# Designing an antibody against a VRR-NUC domain-containing protein

Charged side chains are well solvated, so a binder that covers them must replace the water they lose. That is the problem at this site on a VRR-NUC domain-containing protein from Selenomonadaceae, where lysines and arginines mingle with acidic and hydrophobic residues. All structures here, and all gains, losses and ties, are computed rather than measured.

Target: MTDILEKEIEKKLKARLEKSGCLVLKFVSPGNAGVPDRLIITPSGRMCFVELKRPGGKLRPLQKLWRGKLRRYQVEYFKVENEIEIEKVLEWTKKEGDAK

Starting antibody Fv: VH: EVQLVESGAEVKKPGSSVKVSCKASGGTFSIYGLSWVRQAPGQGLEWMGGIDPNDGDMNYAQKFQGRVTITADRSTSTVYMELSGLRSEDTAVYYCARKNPYFSRLGLNLWGRGTLVTVSS VL: QSVLTQPPSASGTPGQRVTISCSGSSSKFELLSVYWYQQLPGTAPKLLIYRDNNRASGVPDRFSGSKSGTSASLAISGLRSEDEADYYCATHDDITQIWVFGGGTKLTVL

Here is the predicted structure of the unmutated complex.
């Protein structure tokens, strides 16, 4: 069960990203414990995953494993526990192309 | 524009400790993913440890486990590295370097200028 | 413990192609991301290649990286005198966040 603080952060994230034109999808992969909570798709077709945490929350070992797997496939991963990380995801959605 | 500025050069005696700082300026998301890398004169780069890009937990190279402590103050965008039990072979330039906060695939793409720590009796 | 082995030196003349090798000590190397850094005398390292074969912004296309098995390679074509520098490979484990640097290769342009 998601606690109340995590639910409030999720609502803020979803509202902000949807206002900017993104899809914000709940992500579930049965049999794969620790997968991120949300998949974000930008209007330009870029994707990242978001792990929601209450403020001060830490990634569990299986969540760190999935972060590593996703990053190996060059998929971006964010942990969002407060408004600061929401702003970080929003800034990422606005950046065109790779930072080559 | 984010810049990394290390504290000034230091001269230390064997057996003492040194604490070097690295201040990130010009940005909001400045210190998670920051690492310390050192280079002894005429030698190669050696990763010492760094901050997890998401949790702020510390990871250390095995060689330095027990001697190095990395701490961070997010409110001042400053990271500290303390190395204890100094020996002459710890004489080196100490760099801070950071992962891009938006594009993790770039690795350590922003480097400070380094600061010299000299250990001599 | 992982060790990255590079030749201590390499040389070439202007216009030549030079390669610098980087060998991992374990089969884990295949799972790691490989990076290449250039260090000009008296300066901080500069990222050249990230994640095996991608050039960083502003890096000329005469620099290229590759990775196969337990080995990676940096190639510099059209060698120029300004390429005289130390070159380091590094690995990053995206799960543990651990970095390992190779011993470095001093490139001399004759």
């Amino acid at each position: 069960m998601t606690d109340i603080l995590e639910k409030e952060i999720e609502k803020k994230l979803k509202a902000r990203l949807e206002k900017s034109g993104c899809l914000v999808l709940k992500f579930v992969s049965p049999g794969n414990a620790g997968v991120p909570d949300r998949l974000i798709i930008t209007p330009s077709g870029r994707m990242c995953f978001v792990e929601l945490k209450r403020p001060g929350g830490k990634l569990r070992p299986l969540q760190k494993l999935w972060r590593g797997k996703l990053r190996r496939y060059q998929v971006e991963y964010f942990k969002v526990e407060n408004e600061i990380e929401i702003e970080k995801v929003l800034e990422w959605t606005k950046k065109e192309g790779d930072a080559k | 524009e984010v810049q990394l500025v290390e504290s000034g050069a230091e001269v230390k005696k064997p057996g003492s400790s040194v604490k070097v700082s690295c201040k990130a300026s010009g940005g909001t998301f400045s210190i998670y993913g920051l690492s310390w890398v050192r280079q002894a004169p005429g030698q190669g780069l050696e990763w010492m440890g760094g901050i997890d890009p998401n949790d702020g937990d510390m990871n250390y190279a095995q060689k330095f486990q027990g001697r190095v402590t990395i701490t961070a103050d997010r409110s001042t965008s400053t990271v500290y590295m303390e190395l204890s039990g100094l020996r002459s072979e710890d004489t080196a330039v100490y760099y801070c370097a950071r992962k891009n906060p938006y594009f993790s695939r770039l690795g350590l793409n922003l480097w400070g200028r380094g600061t010299l720590v000299t250990v001599s009796s | 413990q992982s060790v990255l082995t590079q030749p201590p030196s390499a040389s070439g003349t202007p216009g030549q192609r030079v390669t610098i090798s980087c060998s991992g000590s374990s089969s884990k190397f295949e799972l790691l991301s490989v990076y290449w850094y250039q260090q000009l005398p008296g300066t901080a390292p500069k990222l050249l290649i990230y994640r095996d074969n991608n050039r960083a912004s502003g890096v000329p296309d005469r620099f290229s990286g590759s990775k196969s098995g337990t080995s990676a390679s940096l190639a510099i074509s059209g060698l120029r005198s300004e390429d005289e520098a130390d070159y380091y490979c590094a690995t990053h484990d995206d799960i543990t966040q651990i970095w390992v640097f190779g011993g470095g290769t001093k490139l001399t342009v004759l």

Numbering is sequential along each chain. Each candidate is made from, and compared with, the incumbent, the best design so far.

## The centre of the site

Does heavy-chain N54V+S104A disrupt association with the target? Yes, predicted association is severely disrupted. In the incumbent, heavy-chain N54 hydrogen-bonds to target R67 and R71, and S104 to target E76. Neither new side chain can make such bonds, a plausible cause, but the candidate cannot be placed reliably on the target.

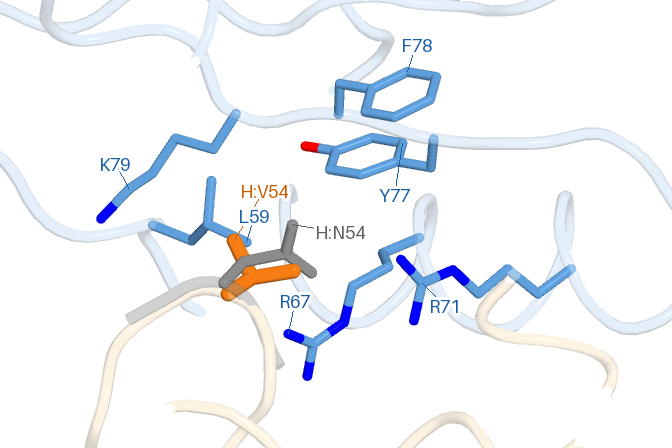
Heavy-chain N54V near target R67, R71 and K79, with the old side chain gray, the new one orange and target residues blue. Throughout, dashed lines are the polar contacts of just the one model drawn; the discussion ignores those that don't recur across predictions.

Does heavy-chain P53D + light-chain L31E affect binding? It seems to: predicted binding improves greatly. The proline only grazes target R67 and R71, and the leucine target R72. Now heavy-chain D53 forms a salt bridge with R71, and light-chain E31 with R72. Pairing these helical arginines probably explains the gain, though neither mutation is isolated. Both are carried forward in the new incumbent.

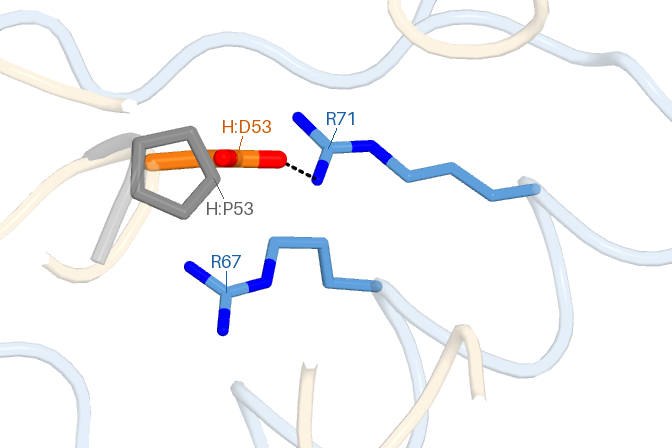
Heavy-chain P53D beside target R67 and R71.

How would you characterise heavy-chain S104R + light-chain Q97K? Very unfavourable: modelled binding suffers badly. The serine hydrogen-bonds to target R71 and E76, while the glutamine lies at the fringe of target R67 and R71. No dependable structure emerges, but crowding and repulsion near these arginines are possible causes.

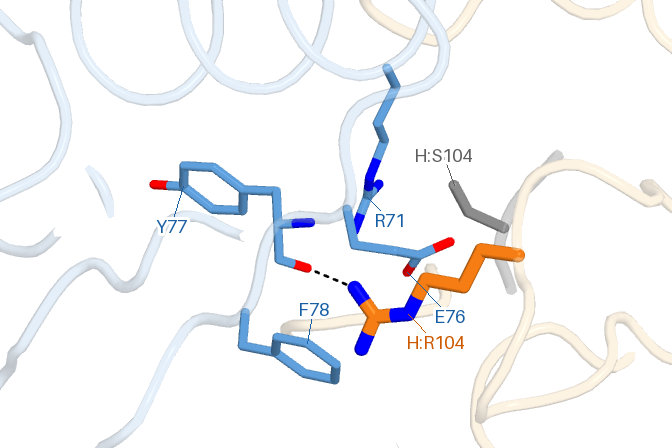
Heavy-chain S104R with target R71, E76, Y77 and F78.

Should you worry that heavy-chain D53P+S104A might wreck binding? Yes, it is predicted to worsen sharply. The mutations remove a salt-bridge partner for target R71 and the hydroxyl that bonds to target R71 and E76, leaving the binding geometry uncertain. Since the starting design docks with that proline, the serine's loss probably contributes.

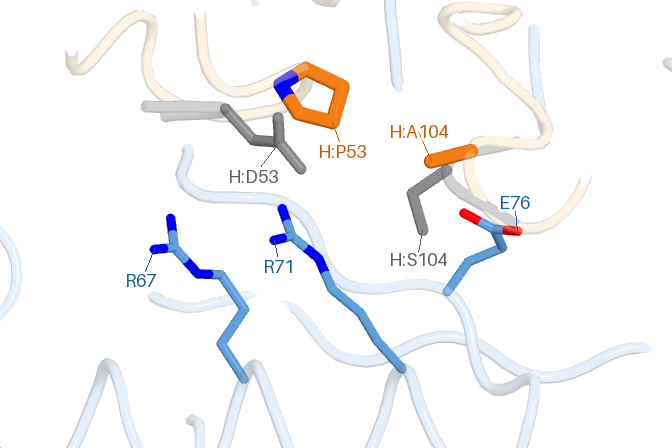
Heavy-chain D53P+S104A with target R67, R71 and E76.

What does heavy-chain D53E + light-chain D94E do to binding? It impairs predicted binding. Heavy-chain E53 keeps the salt bridge to target R71, and light-chain E94 adds another while losing contact with target R72. The longer acids may fit less well, although the contacts offer no clear explanation.

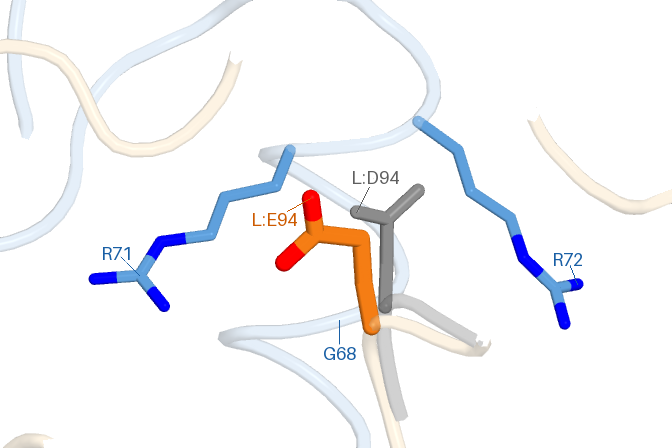
Light-chain D94E beside target G68, R71 and R72.

## The central arginines and the target's tail

Does heavy-chain N54W+F103R disrupt association? Yes, drastically, according to the prediction. Heavy-chain N54 sits against target L59 and K79 and bonds to R67, while the phenylalanine covers target W92, K95, G97 and D98. Bulk at the first position or charge at the second could be responsible, but there is no trustworthy structure to inspect.

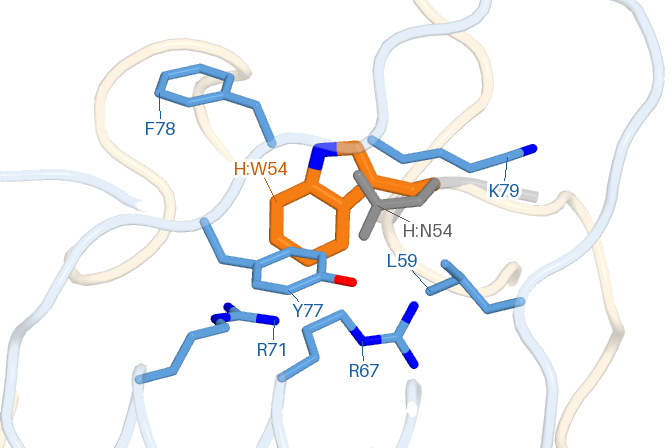
Heavy-chain N54W among target L59, R67, R71 and K79.

Does heavy-chain L106F + light-chain E31R affect binding? It doesn't appear to: predicted binding is about the same. The phenylalanine gives up leucine's contact with target A99, and the arginine replaces a salt bridge to target R72 with a like charge. This tolerance suggests that heavy-chain D53 supplies more of the earlier gain. The incumbent stays.

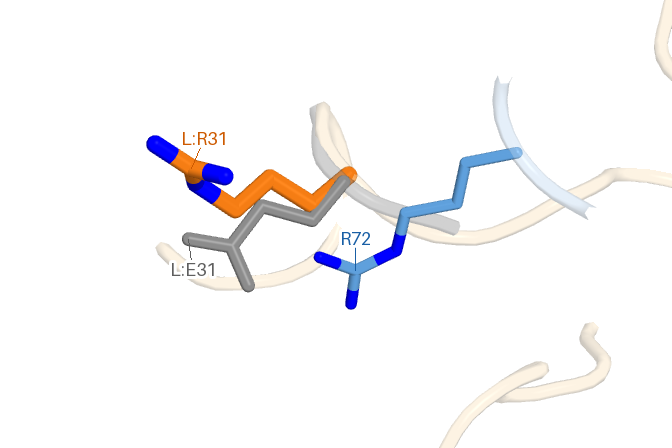
Light-chain E31R beside target R72.

How would you describe the effect of heavy-chain R105L + light-chain Q97R? Neutral: computed binding is essentially unaltered. The leucine loses salt bridges to target E76 and D98 but rests against R71, Q74 and E76. Light-chain R97 approaches the like charges of target K64 and R67. New packing may offset these costs, and neither mutation is kept.

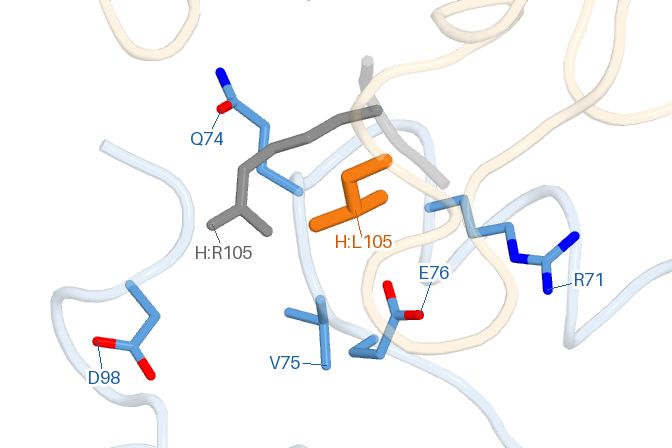
Heavy-chain R105L with target R71, Q74, E76 and D98.

Is heavy-chain N54T + light-chain Q97E cause for concern? No, it is predicted to leave binding much as it is. Threonine preserves the hydrogen bonds to target R67 and K79. The glutamate gains salt bridges to target R67 and R71, but heavy-chain D52 loses its bridge to target K64, perhaps cancelling the benefit. The incumbent stands.

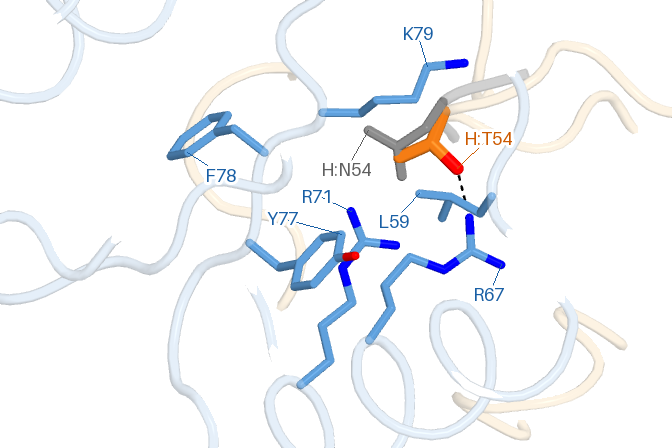
Heavy-chain N54T near target L59, R67, R71 and K79.

What happens to binding with heavy-chain N54T+F103W? Modelled binding is about unchanged, and neither mutation is adopted. Threonine again bonds to target R67. Tryptophan keeps phenylalanine's contacts with target K95 and D98, though not W92 or G97. A small polar residue and an aromatic ring seem adequate at these respective positions.

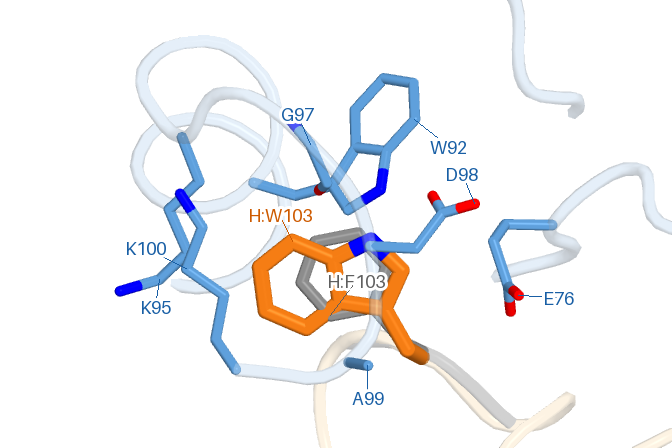
Heavy-chain F103W with target W92, K95, G97 and D98.

## The helix face around target G68

Does heavy-chain L106P + light-chain D94Y disrupt association? Yes, predicted association falls steeply. The proline loses contact with target A99, the tyrosine retains only R71 of aspartate's target partners G68, R71 and R72, and the antibody shifts. A bulky ring against the helix or a constrained heavy-chain CDR3 backbone could be the cause.

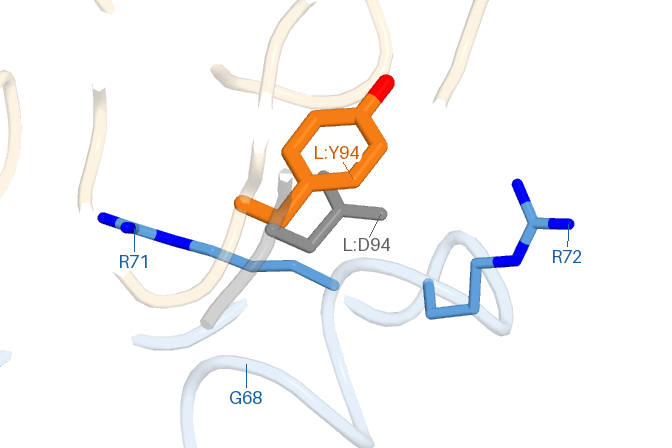
Light-chain D94Y beside target G68, R71 and R72.

Does heavy-chain D53L + light-chain I95L alter binding? It seems to: computed binding weakens greatly. Heavy-chain L53 loses the salt bridge to target R71. Light-chain L95 still touches target L65 but no longer G68 or R72. Both lost charge and altered branching may matter.

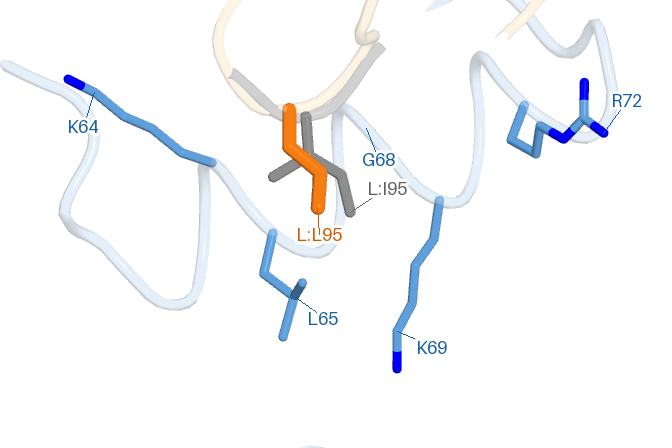
Light-chain I95L with target L65, G68 and R72.

How would you characterise heavy-chain D57H + light-chain D94L? Unfavourable: predicted binding suffers. Histidine forfeits salt bridges to target K58 and K64, whereas leucine keeps the packing against target G68, R71 and R72. That points toward the lost lysine pairing, without isolating it.

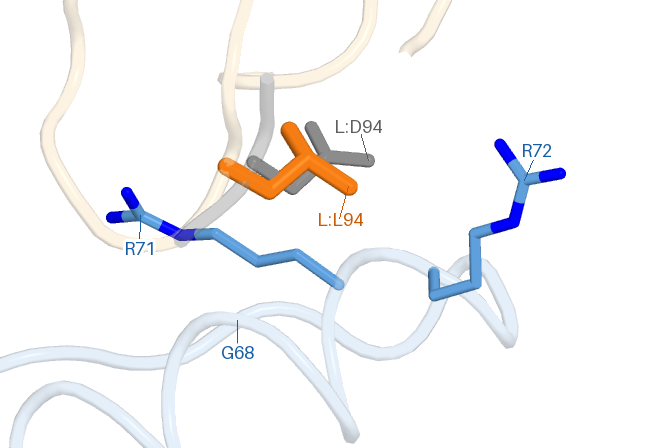
Light-chain D94L beside target G68, R71 and R72.

## The flanking loops and lysines

Should you worry about heavy-chain N54Y+D55Q? Yes, binding is predicted to worsen. Tyrosine trades the hydrogen bond to target R67 for bonds to R71 and the Y77 backbone. Glutamine still bonds to the backbone of target L59 but loses aspartate's salt bridges to K64 and K79, a loss the tyrosine apparently cannot offset.

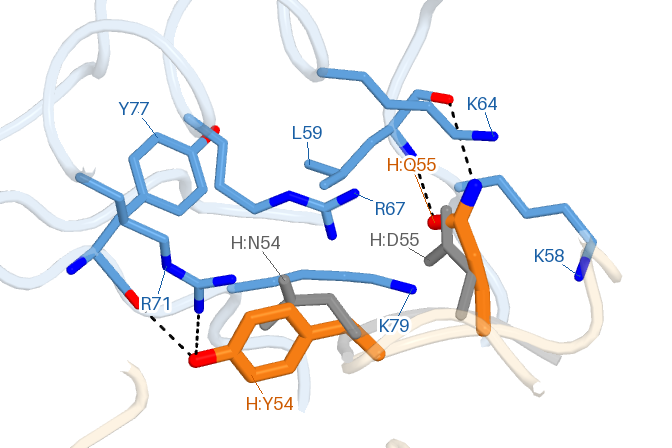
Heavy-chain N54Y+D55Q among target L59, K64, R67, R71, Y77 and K79.

What does heavy-chain D57T + light-chain S57P do to binding? It impairs modelled binding. Threonine loses the salt bridges to target K58 and K64, while proline touches target A99 instead of K100. Both candidates lacking heavy-chain D57 fare worse, which suggests that its charge is useful.

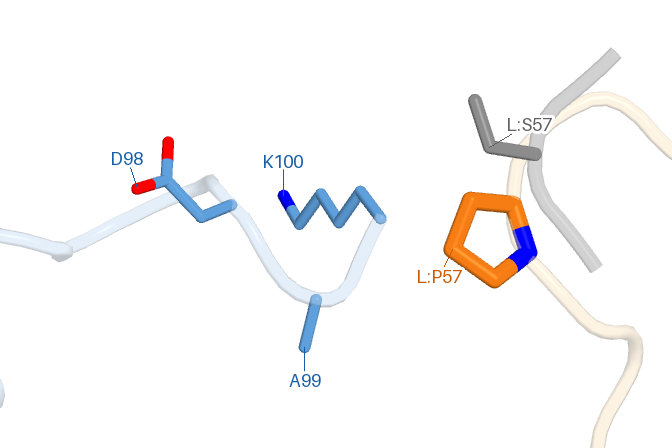
Light-chain S57P near target D98, A99 and K100.

Does heavy-chain R105S + light-chain Q97G disrupt association? Yes, association is expected to weaken. Serine loses arginine's salt bridges to target E76 and D98 and, unlike the tolerated leucine, offers little packing in return. Glycine removes only marginal contacts with target R67 and R71, but may loosen its loop.

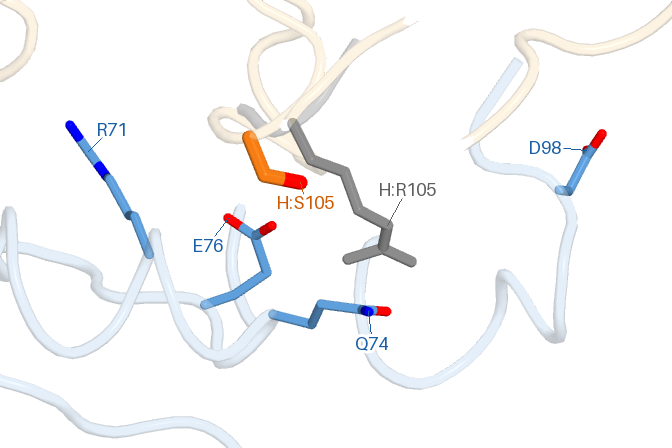
Heavy-chain R105S with target R71, Q74, E76 and D98.

Does heavy-chain S30D + light-chain H92D affect binding? It seems to: predicted binding improves. Neither original residue touches the target consistently. Heavy-chain D30 now forms a salt bridge with target K88, the likelier source of the gain. Light-chain D92 makes no lasting contact, though its charge might help from a distance. Both mutations enter the new incumbent.

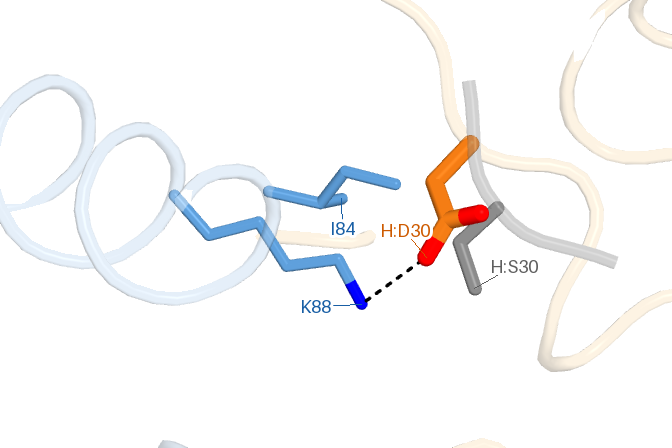
Heavy-chain S30D beside target I84 and K88.

How would you describe the effect of heavy-chain N54D+Y102D? Very unfavourable: computed binding suffers heavily. Heavy-chain D54 turns hydrogen bonds with target R67 and R71 into salt bridges. Heavy-chain D102, however, loses tyrosine's packing against target K88, E91, W92 and K95, which probably outweighs any benefit.

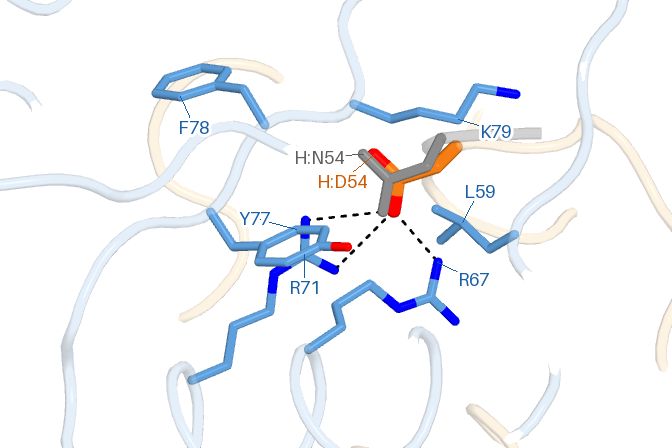
Heavy-chain N54D near target R67, R71 and K79.

## The whole interface

The best design carries heavy-chain S30D+P53D and light-chain L31E+H92D, and is predicted to bind far better than the starting antibody.

Final sequence: VH: EVQLVESGAEVKKPGSSVKVSCKASGGTFDIYGLSWVRQAPGQGLEWMGGIDDNDGDMNYAQKFQGRVTITADRSTSTVYMELSGLRSEDTAVYYCARKNPYFSRLGLNLWGRGTLVTVSS VL: QSVLTQPPSASGTPGQRVTISCSGSSSKFEELSVYWYQQLPGTAPKLLIYRDNNRASGVPDRFSGSKSGTSASLAISGLRSEDEADYYCATDDDITQIWVFGGGTKLTVL

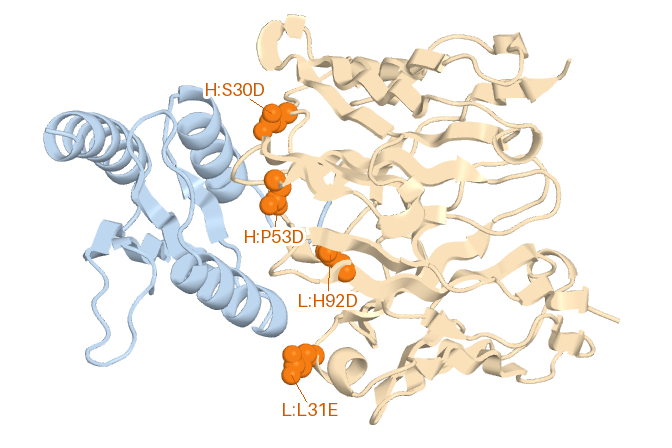
The final complex, with the target pale blue, the binder pale orange and side chains that differ from the start as orange spheres.

The predictions favour acids facing the target's basic residues: heavy-chain D52 and D53 at the R67 and R71 pair, D55 and D57 at K79 and K58, and D30 at K88. They also favour a small polar residue at heavy-chain 54, serine at 104, aromatic rings at 102 and 103 around target W92 and K95, and enough side chain at 105 to pack. Light-chain D94 and I95 suit the helix face, while light-chain 31 appears tolerant of either charge.

Because mutations come in pairs, these preferences are inferences. The predictions argue against removing the heavy-chain CDR2 acids, replacing heavy-chain S104, exchanging the aromatic rings for charged groups, or assuming that an extra salt bridge always helps.